Substitutions in a nanobody against a PIN domain-containing protein

The starting design was a nanobody (VHH) modelled against a PIN domain-containing protein from Spirochaetota, touching it with all three CDRs and part of the framework. Every structure and outcome here came from computer prediction, and none was measured at the bench. Numbering is sequential along each chain.

Target: MVAYLDCSVLLRYVLLGDTGLRHAMNFPTLVSSELLEIECRRTISRCRLQNELDDTGVVQALLRLDETFEMMDLVEMDAGIKRRAMGSFPVVIKTLDALHLATALALAEQEDQASIQVFSYDKAMNLCARALGFGAPLLV

Starting nanobody: EVQLVESGGGLVQAGGSLRLSCAASGSITRIKGMGWYRQAPGKQRVVVASIFSESFISYSNSVKGRFTISRDNAKNTVYLQMNSLKPEDTAVYYCWLVQGFRVQYWGQGTQVTVSS

Predicted starting complex, target first:
């Protein structure tokens, strides 16, 4: 029982207090790609530079972000994951989404990881995840 | 190797309370999360509650407001305080623990029976 989280879920929790992350916490194992930390930290930095957050807002966002990472496992992108991300997908998706879904596919190859739920607010990523046979609990 | 031992199950009348405990022993490193699932007769195992930290606690909708999860980090023990019990809460309750890289441990379960 595994929840795969993308950056959109973490950022909505960290910046807006959204409940998507709390639904994912019903799963004992919370995973993502090593890309996740890069994506989230760059977005928070951008928000500060564009005055969408003040100094206090950045501190609180980074504290919440660090807490979420402590309960997660971040999977390294090996050559196999990169190669799969270069391949075809059943729905048109962006490169970062392809890297995330290739990571989820690599996790699904393990015996204990047969049922993976992809948590994202990105519609194209959710449609692609469903087409690949993953659950997509946040798909509207 | 981690071993989980549940206790505190039993028979109780509707409206009553029980407190479940689950103690972890063995090769404990850094616990990421602990929680409870339950399995009613003939049904799939479903979530009850999880705790990853004081700031990260989650409950299923069917138990919100009635059940409280807590953790004693010094004892590596998770608790489930179950109040206002209903016959629908009758199940085997399983404890789980996650540590390391995606390593899950599960207890053998404790029976909770709520009579009407």
């Amino acid at each position: 029982m595994v929840a795969y989280l993308d950056c959109s879920v973490l950022l909505r929790y960290v910046l807006l207090g959204d409940t998507g992350l709390r639904h994912a916490m019903n799963f004992p194992t919370l995973v993502s790609s090593e890309l996740l930390e890069i994506e989230c930290r760059r977005t928070i930095s951008r928000c500060r530079l564009q005055n969408e957050l003040d100094d206090t807002g950045v501190v609180q966002a980074l504290l919440r972000l660090d807490e979420t990472f402590e309960m997660m496992d971040l999977v390294e992108m090996d050559a196999g994951i990169k190669r799969r991300a270069m391949g075809s997908f059943p729905v048109v998706i962006k490169t970062l989404d392809a890297l995330h879904l290739a990571t989820a596919l690599a996790l699904a190859e393990q015996e204990d990881q047969a049922s993976i739920q992809v948590f994202s607010y990105d519609k194209a990523m959710n449609l692609c995840a469903r087409a690949l046979g993953f659950g997509a609990p946040l798909l509207v | 190797e981690v071993q989980l031992v549940e206790s505190g199950g039993g028979l109780v009348q509707a409206g009553g309370s029980l407190r479940l405990s689950c103690a972890a022993s063995g090769s404990i490193t850094r616990i990421k999360g602990m929680g409870w699932y339950r399995q009613a007769p003939g049904k799939q195992r479903v979530v009850v509650a999880s705790i990853f930290s004081e700031s990260f606690i989650s409950y299923s909708n069917s138990v919100k407001g009635r059940f409280t999860i807590s953790r004693d980090n010094a004892k590596n023990t998770v608790y489930l305080q179950m109040n206002s019990l209903k016959p629908e809460d009758t199940a085997v309750y399983y404890c789980w623990l996650v540590q390391g890289f995606r390593v899950q441990y599960w207890g053998q379960g404790t029976q909770v029976t709520v009579s009407s």

In CDR2, F52 and F56 lay against the target's helical residues M25 and M71. Nanobody Y37, W96, V98 and W106 surrounded P28 in a target loop, while CDR3 reached across the target strands carrying T29, V31 and D73. This design was the first baseline.

F52G was predicted to bind far more weakly. The phenylalanine had rested on a hydrophobic patch of target M25, L30 and M71, and the mutant could not be placed reliably. Glycine presumably left that patch uncovered and may also have loosened CDR2.

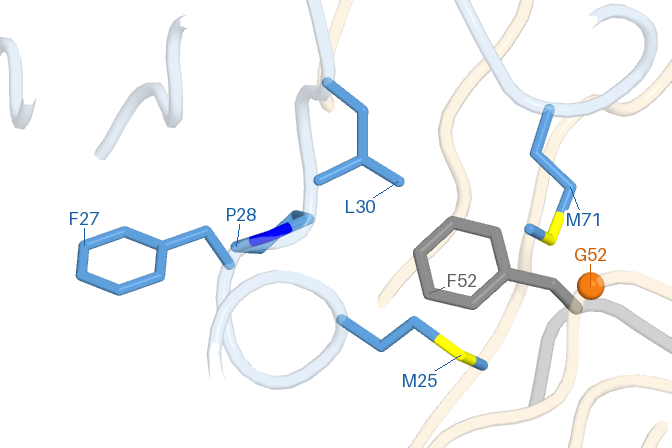
F52G near target M25, L30 and M71, with the old side chain in gray, the new residue in orange and target residues in blue. These views use one predicted model apiece and draw its polar contacts as dashes; the text follows the consensus of the predictions, so the two can differ.

F101T and Q104E together increased predicted affinity and became the baseline. In CDR3, F101 had leaned on target D73 and V75, whereas threonine only grazed D73. E104 kept the glutamine's hydrogen bond to target T29 but lost its contacts with M1 and P28. Nearby, nanobody R102 traded hydrogen bonds to target D73 and Q110 for a salt bridge with D73. That charge pair may explain the gain, though neither substitution can be credited alone.

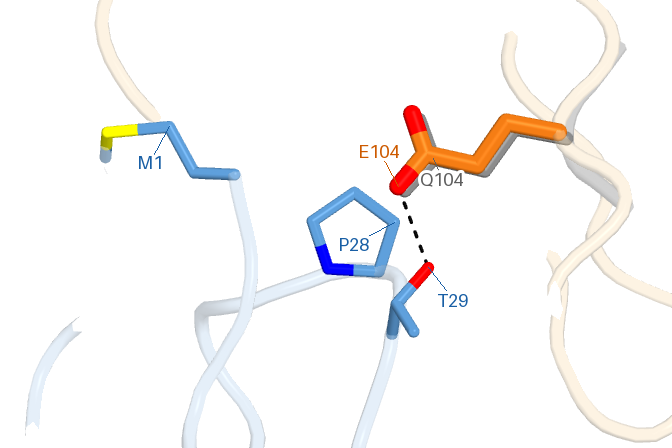
Q104E beside target M1, P28 and T29.

E104L left predicted affinity about the same and was not kept. Leucine gave up the hydrogen bond to target T29 and settled against P28, which nanobody W106 stopped touching. The exchange of polar for nonpolar contact appeared roughly even.

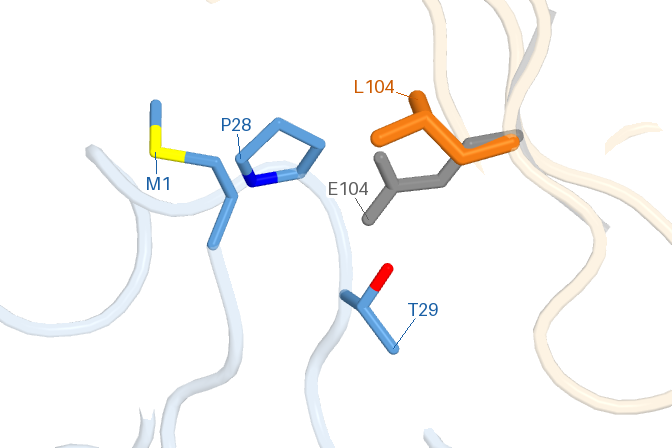
E104L beside target M1, P28 and T29.

With S58R, predicted affinity decreased sharply. This CDR2 serine had sat against target M25 while hydrogen bonding to N26 and the backbone of R22. No dependable complex emerged for the mutant, perhaps because arginine was too long for a spot so close to the helix.

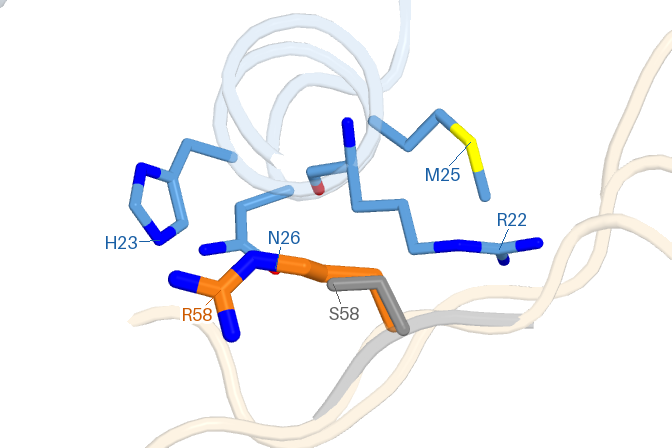
S58R laid onto the baseline pose, with target R22, H23, M25 and N26.

The double mutant F52L and V98L was predicted to bind much more weakly. F52 had covered target M25, L30 and M71, and V98 in CDR3 had touched target P28. Both positions stayed hydrophobic, which suggested a problem of shape, but the mutant's placement was uncertain and the pair did not show which substitution was responsible.

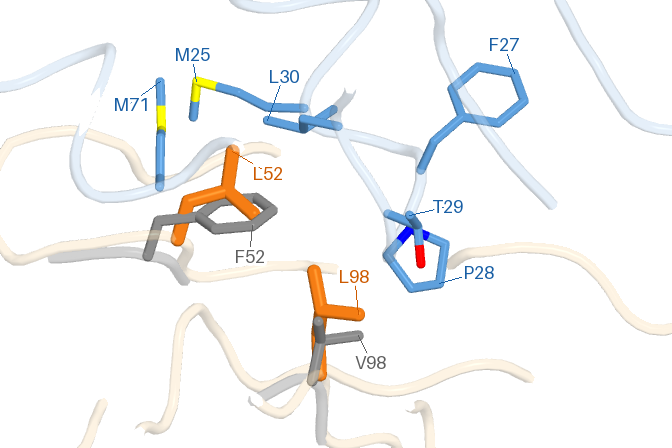
F52L and V98L laid onto the baseline pose, with target M25, P28, L30 and M71.

Combining S58A with E104S caused a large decrease in predicted affinity. Alanine lacked the hydroxyl that suited S58 to target R22 and N26, and serine might not have reached target T29 as E104 had. Without a trustworthy pose, either loss remained a possible cause.

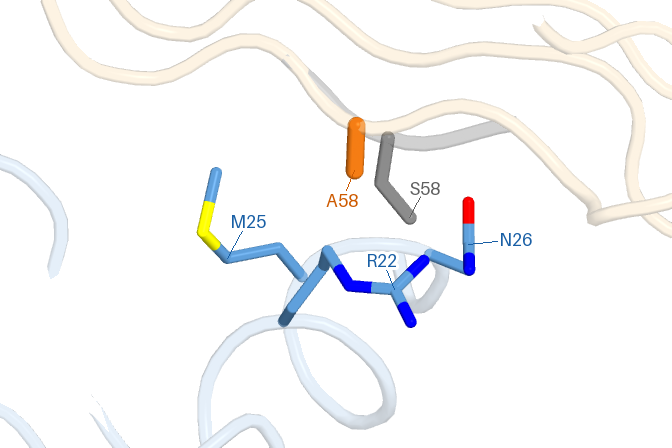
S58A beside target R22, M25 and N26.

I57F made little difference to predicted affinity, so the baseline stood. The CDR2 isoleucine had only brushed target R22 and M25. Phenylalanine hydrogen bonded to R22 through its own backbone, and its ring apparently added nothing useful.

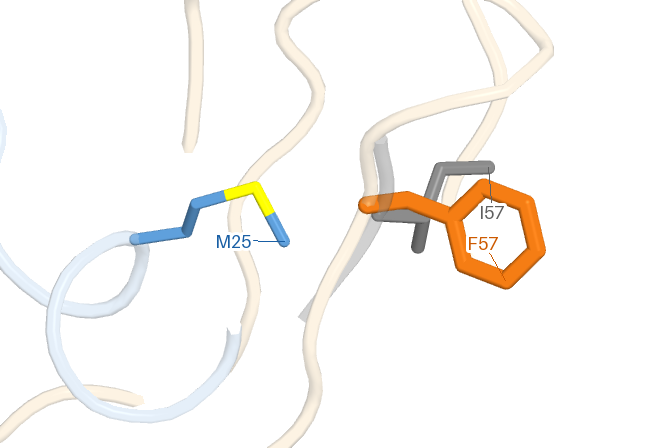
I57F beside target M25.

F52L on its own was predicted to bind far more weakly, and it yielded no convincing pose. This substitution was therefore enough to account for the earlier result with V98L. Since neither glycine nor leucine could stand in, target M25, L30 and M71 probably needed the broad, flat face of the ring.

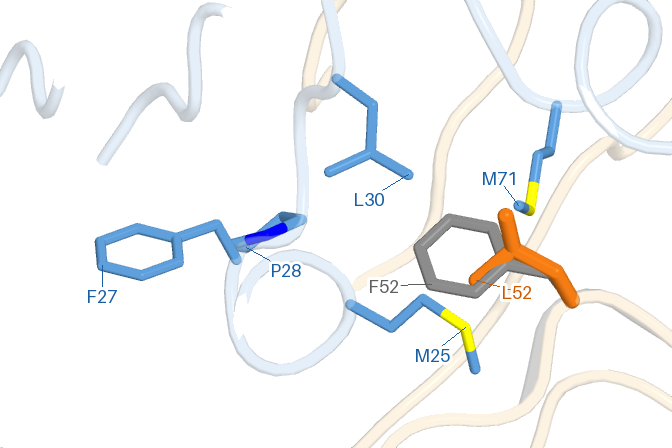
F52L laid onto the baseline pose, with target M25, L30 and M71.

R102Y greatly decreased predicted affinity. The CDR3 arginine had stretched over target T29, V31 and L107 and paired its charge with D73. The mutant had no well-defined position on the target. A rigid, neutral tyrosine could not form the salt bridge and probably followed that surface less closely.

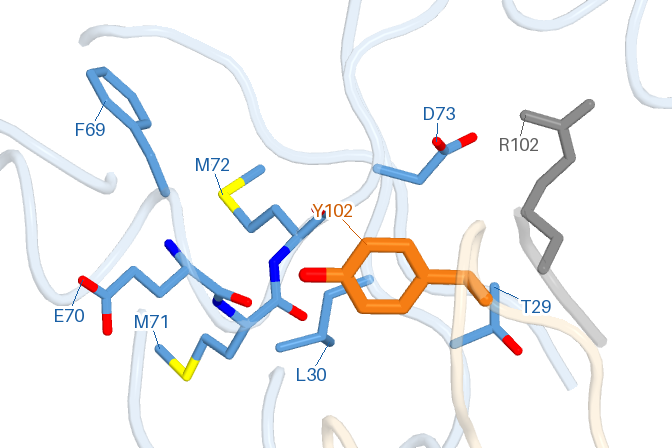
R102Y laid onto the baseline pose, with target T29, L30, M71 and D73.

F56L was predicted to bind more tightly and was carried into the baseline. Leucine retained the contacts with target Y13, M25, E67 and M71, losing only T68, and neighbouring nanobody S55 gained a hydrogen bond to target E67. The smaller hydrophobic side chain may have let CDR2 settle more comfortably against the helices.

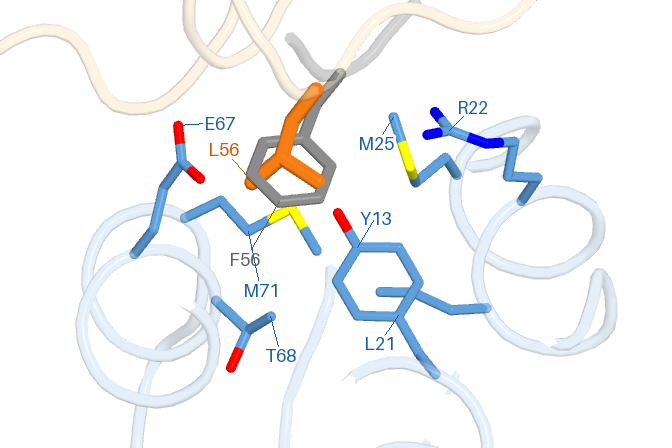
F56L among target Y13, M25, E67, T68 and M71.

Predicted affinity was essentially unchanged by I57D, which was not retained. In this baseline, I57 already made a backbone hydrogen bond to target R22, and aspartate kept it while adding a salt bridge to the same residue. The cost of stripping water from the charges may have cancelled their attraction.

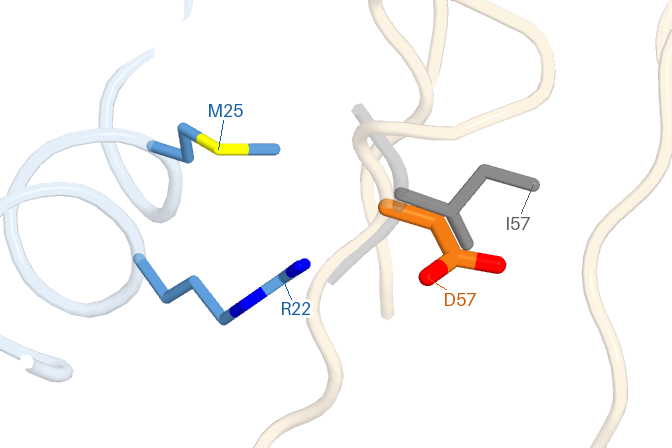
I57D beside target R22 and M25.

The mutant carrying V98S and T101V was predicted to bind more weakly. Serine replaced nonpolar contact at target P28 with hydrogen bonds to that residue's backbone and to T29. Where T101 had hardly reached target D73, valine lay on T29, V31 and D73 and made a backbone hydrogen bond to D73. Nanobody R102 lost its packing on those same residues and picked up target Q110, so the new contacts seemed to come at the arginine's expense.

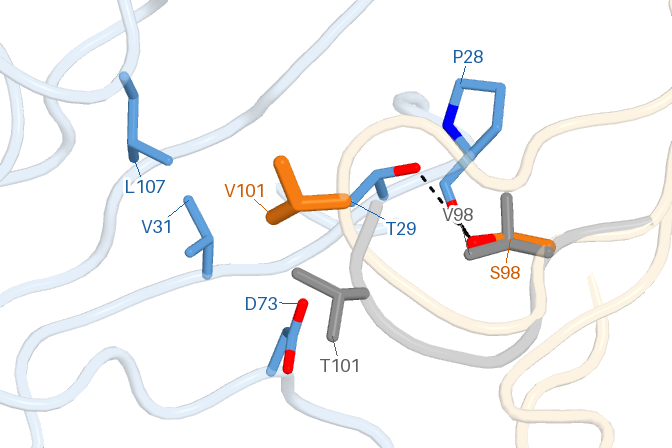
V98S and T101V, with the baseline laid onto the mutant's pose, near target P28, T29, V31 and D73.

Pairing S58N with T101V decreased predicted affinity steeply, leaving no credible arrangement of the complex. S58 had been touching target M25 and bonding to the backbone of R22, while T101 skimmed target D73. Asparagine may have crowded the helix, but its effect could not be separated from the valine's.

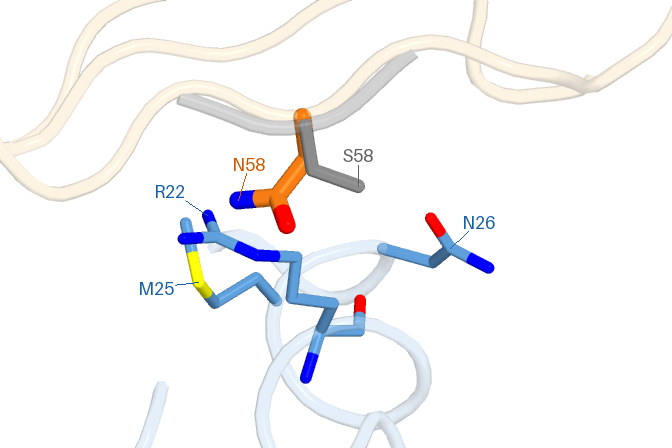
S58N laid onto the baseline pose, with target R22, M25 and N26.

T101V alone was predicted to bind much more weakly and could not be positioned with confidence. Threonine's faint contact with target D73 did not explain such a cost for swapping a hydroxyl for a methyl group. The result meant that S58N need not have caused the preceding loss, and that V98S may have softened the valine's effect.

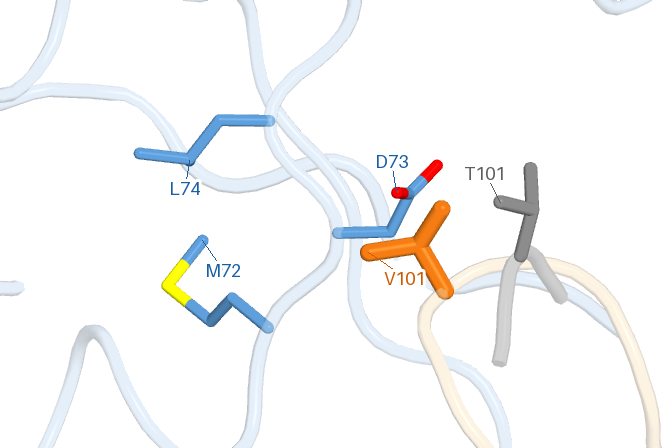
T101V laid onto the baseline pose, with target M72, D73 and L74.

S55R increased predicted affinity and joined the baseline. The CDR2 serine had hydrogen bonded to target E67, whereas arginine lay along that glutamate and formed a salt bridge with it. Added surface contact and complementary charge probably both helped.

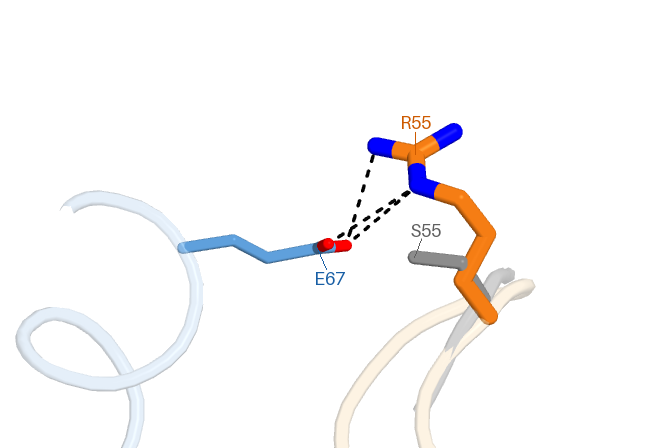
S55R beside target E67.

The best design thus carried S55R, F56L, F101T and Q104E. It was predicted to bind far more tightly than the starting nanobody, with a confidently modelled interface.

Final nanobody: EVQLVESGGGLVQAGGSLRLSCAASGSITRIKGMGWYRQAPGKQRVVVASIFSERLISYSNSVKGRFTISRDNAKNTVYLQMNSLKPEDTAVYYCWLVQGTRVEYWGQGTQVTVSS

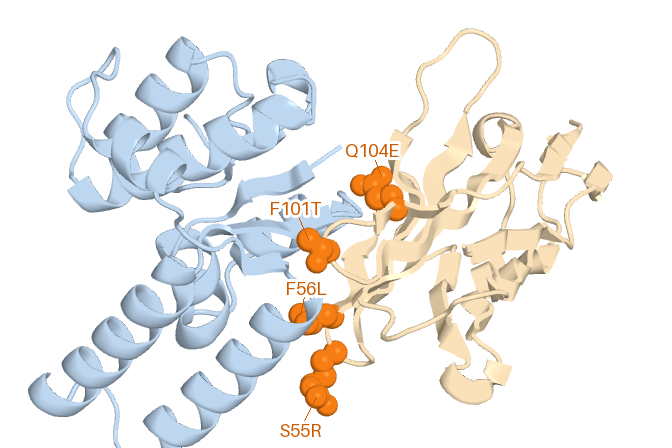
The whole final complex, with the target in pale blue, the nanobody in pale orange and the side chains that differ from the start as orange spheres.

On the target's helical side, the predictions favored an aromatic ring at nanobody position 52 over target M25, L30 and M71, a smaller leucine at 56, and an arginine at 55 facing target E67. They also favored a small, hydrogen-bonding serine at 58, although only arginine was tested there alone. Across the target's loop and strands, they favored nanobody R102 paired with target D73, threonine at 101, and a design that kept its hydrophobic cluster around target P28. Nanobody position 57 tolerated phenylalanine or aspartate, and 104 tolerated leucine, without benefit. The changes to avoid, by these predictions, were removing the ring at 52, putting a long side chain at 58, replacing R102 with tyrosine, and placing valine at 101.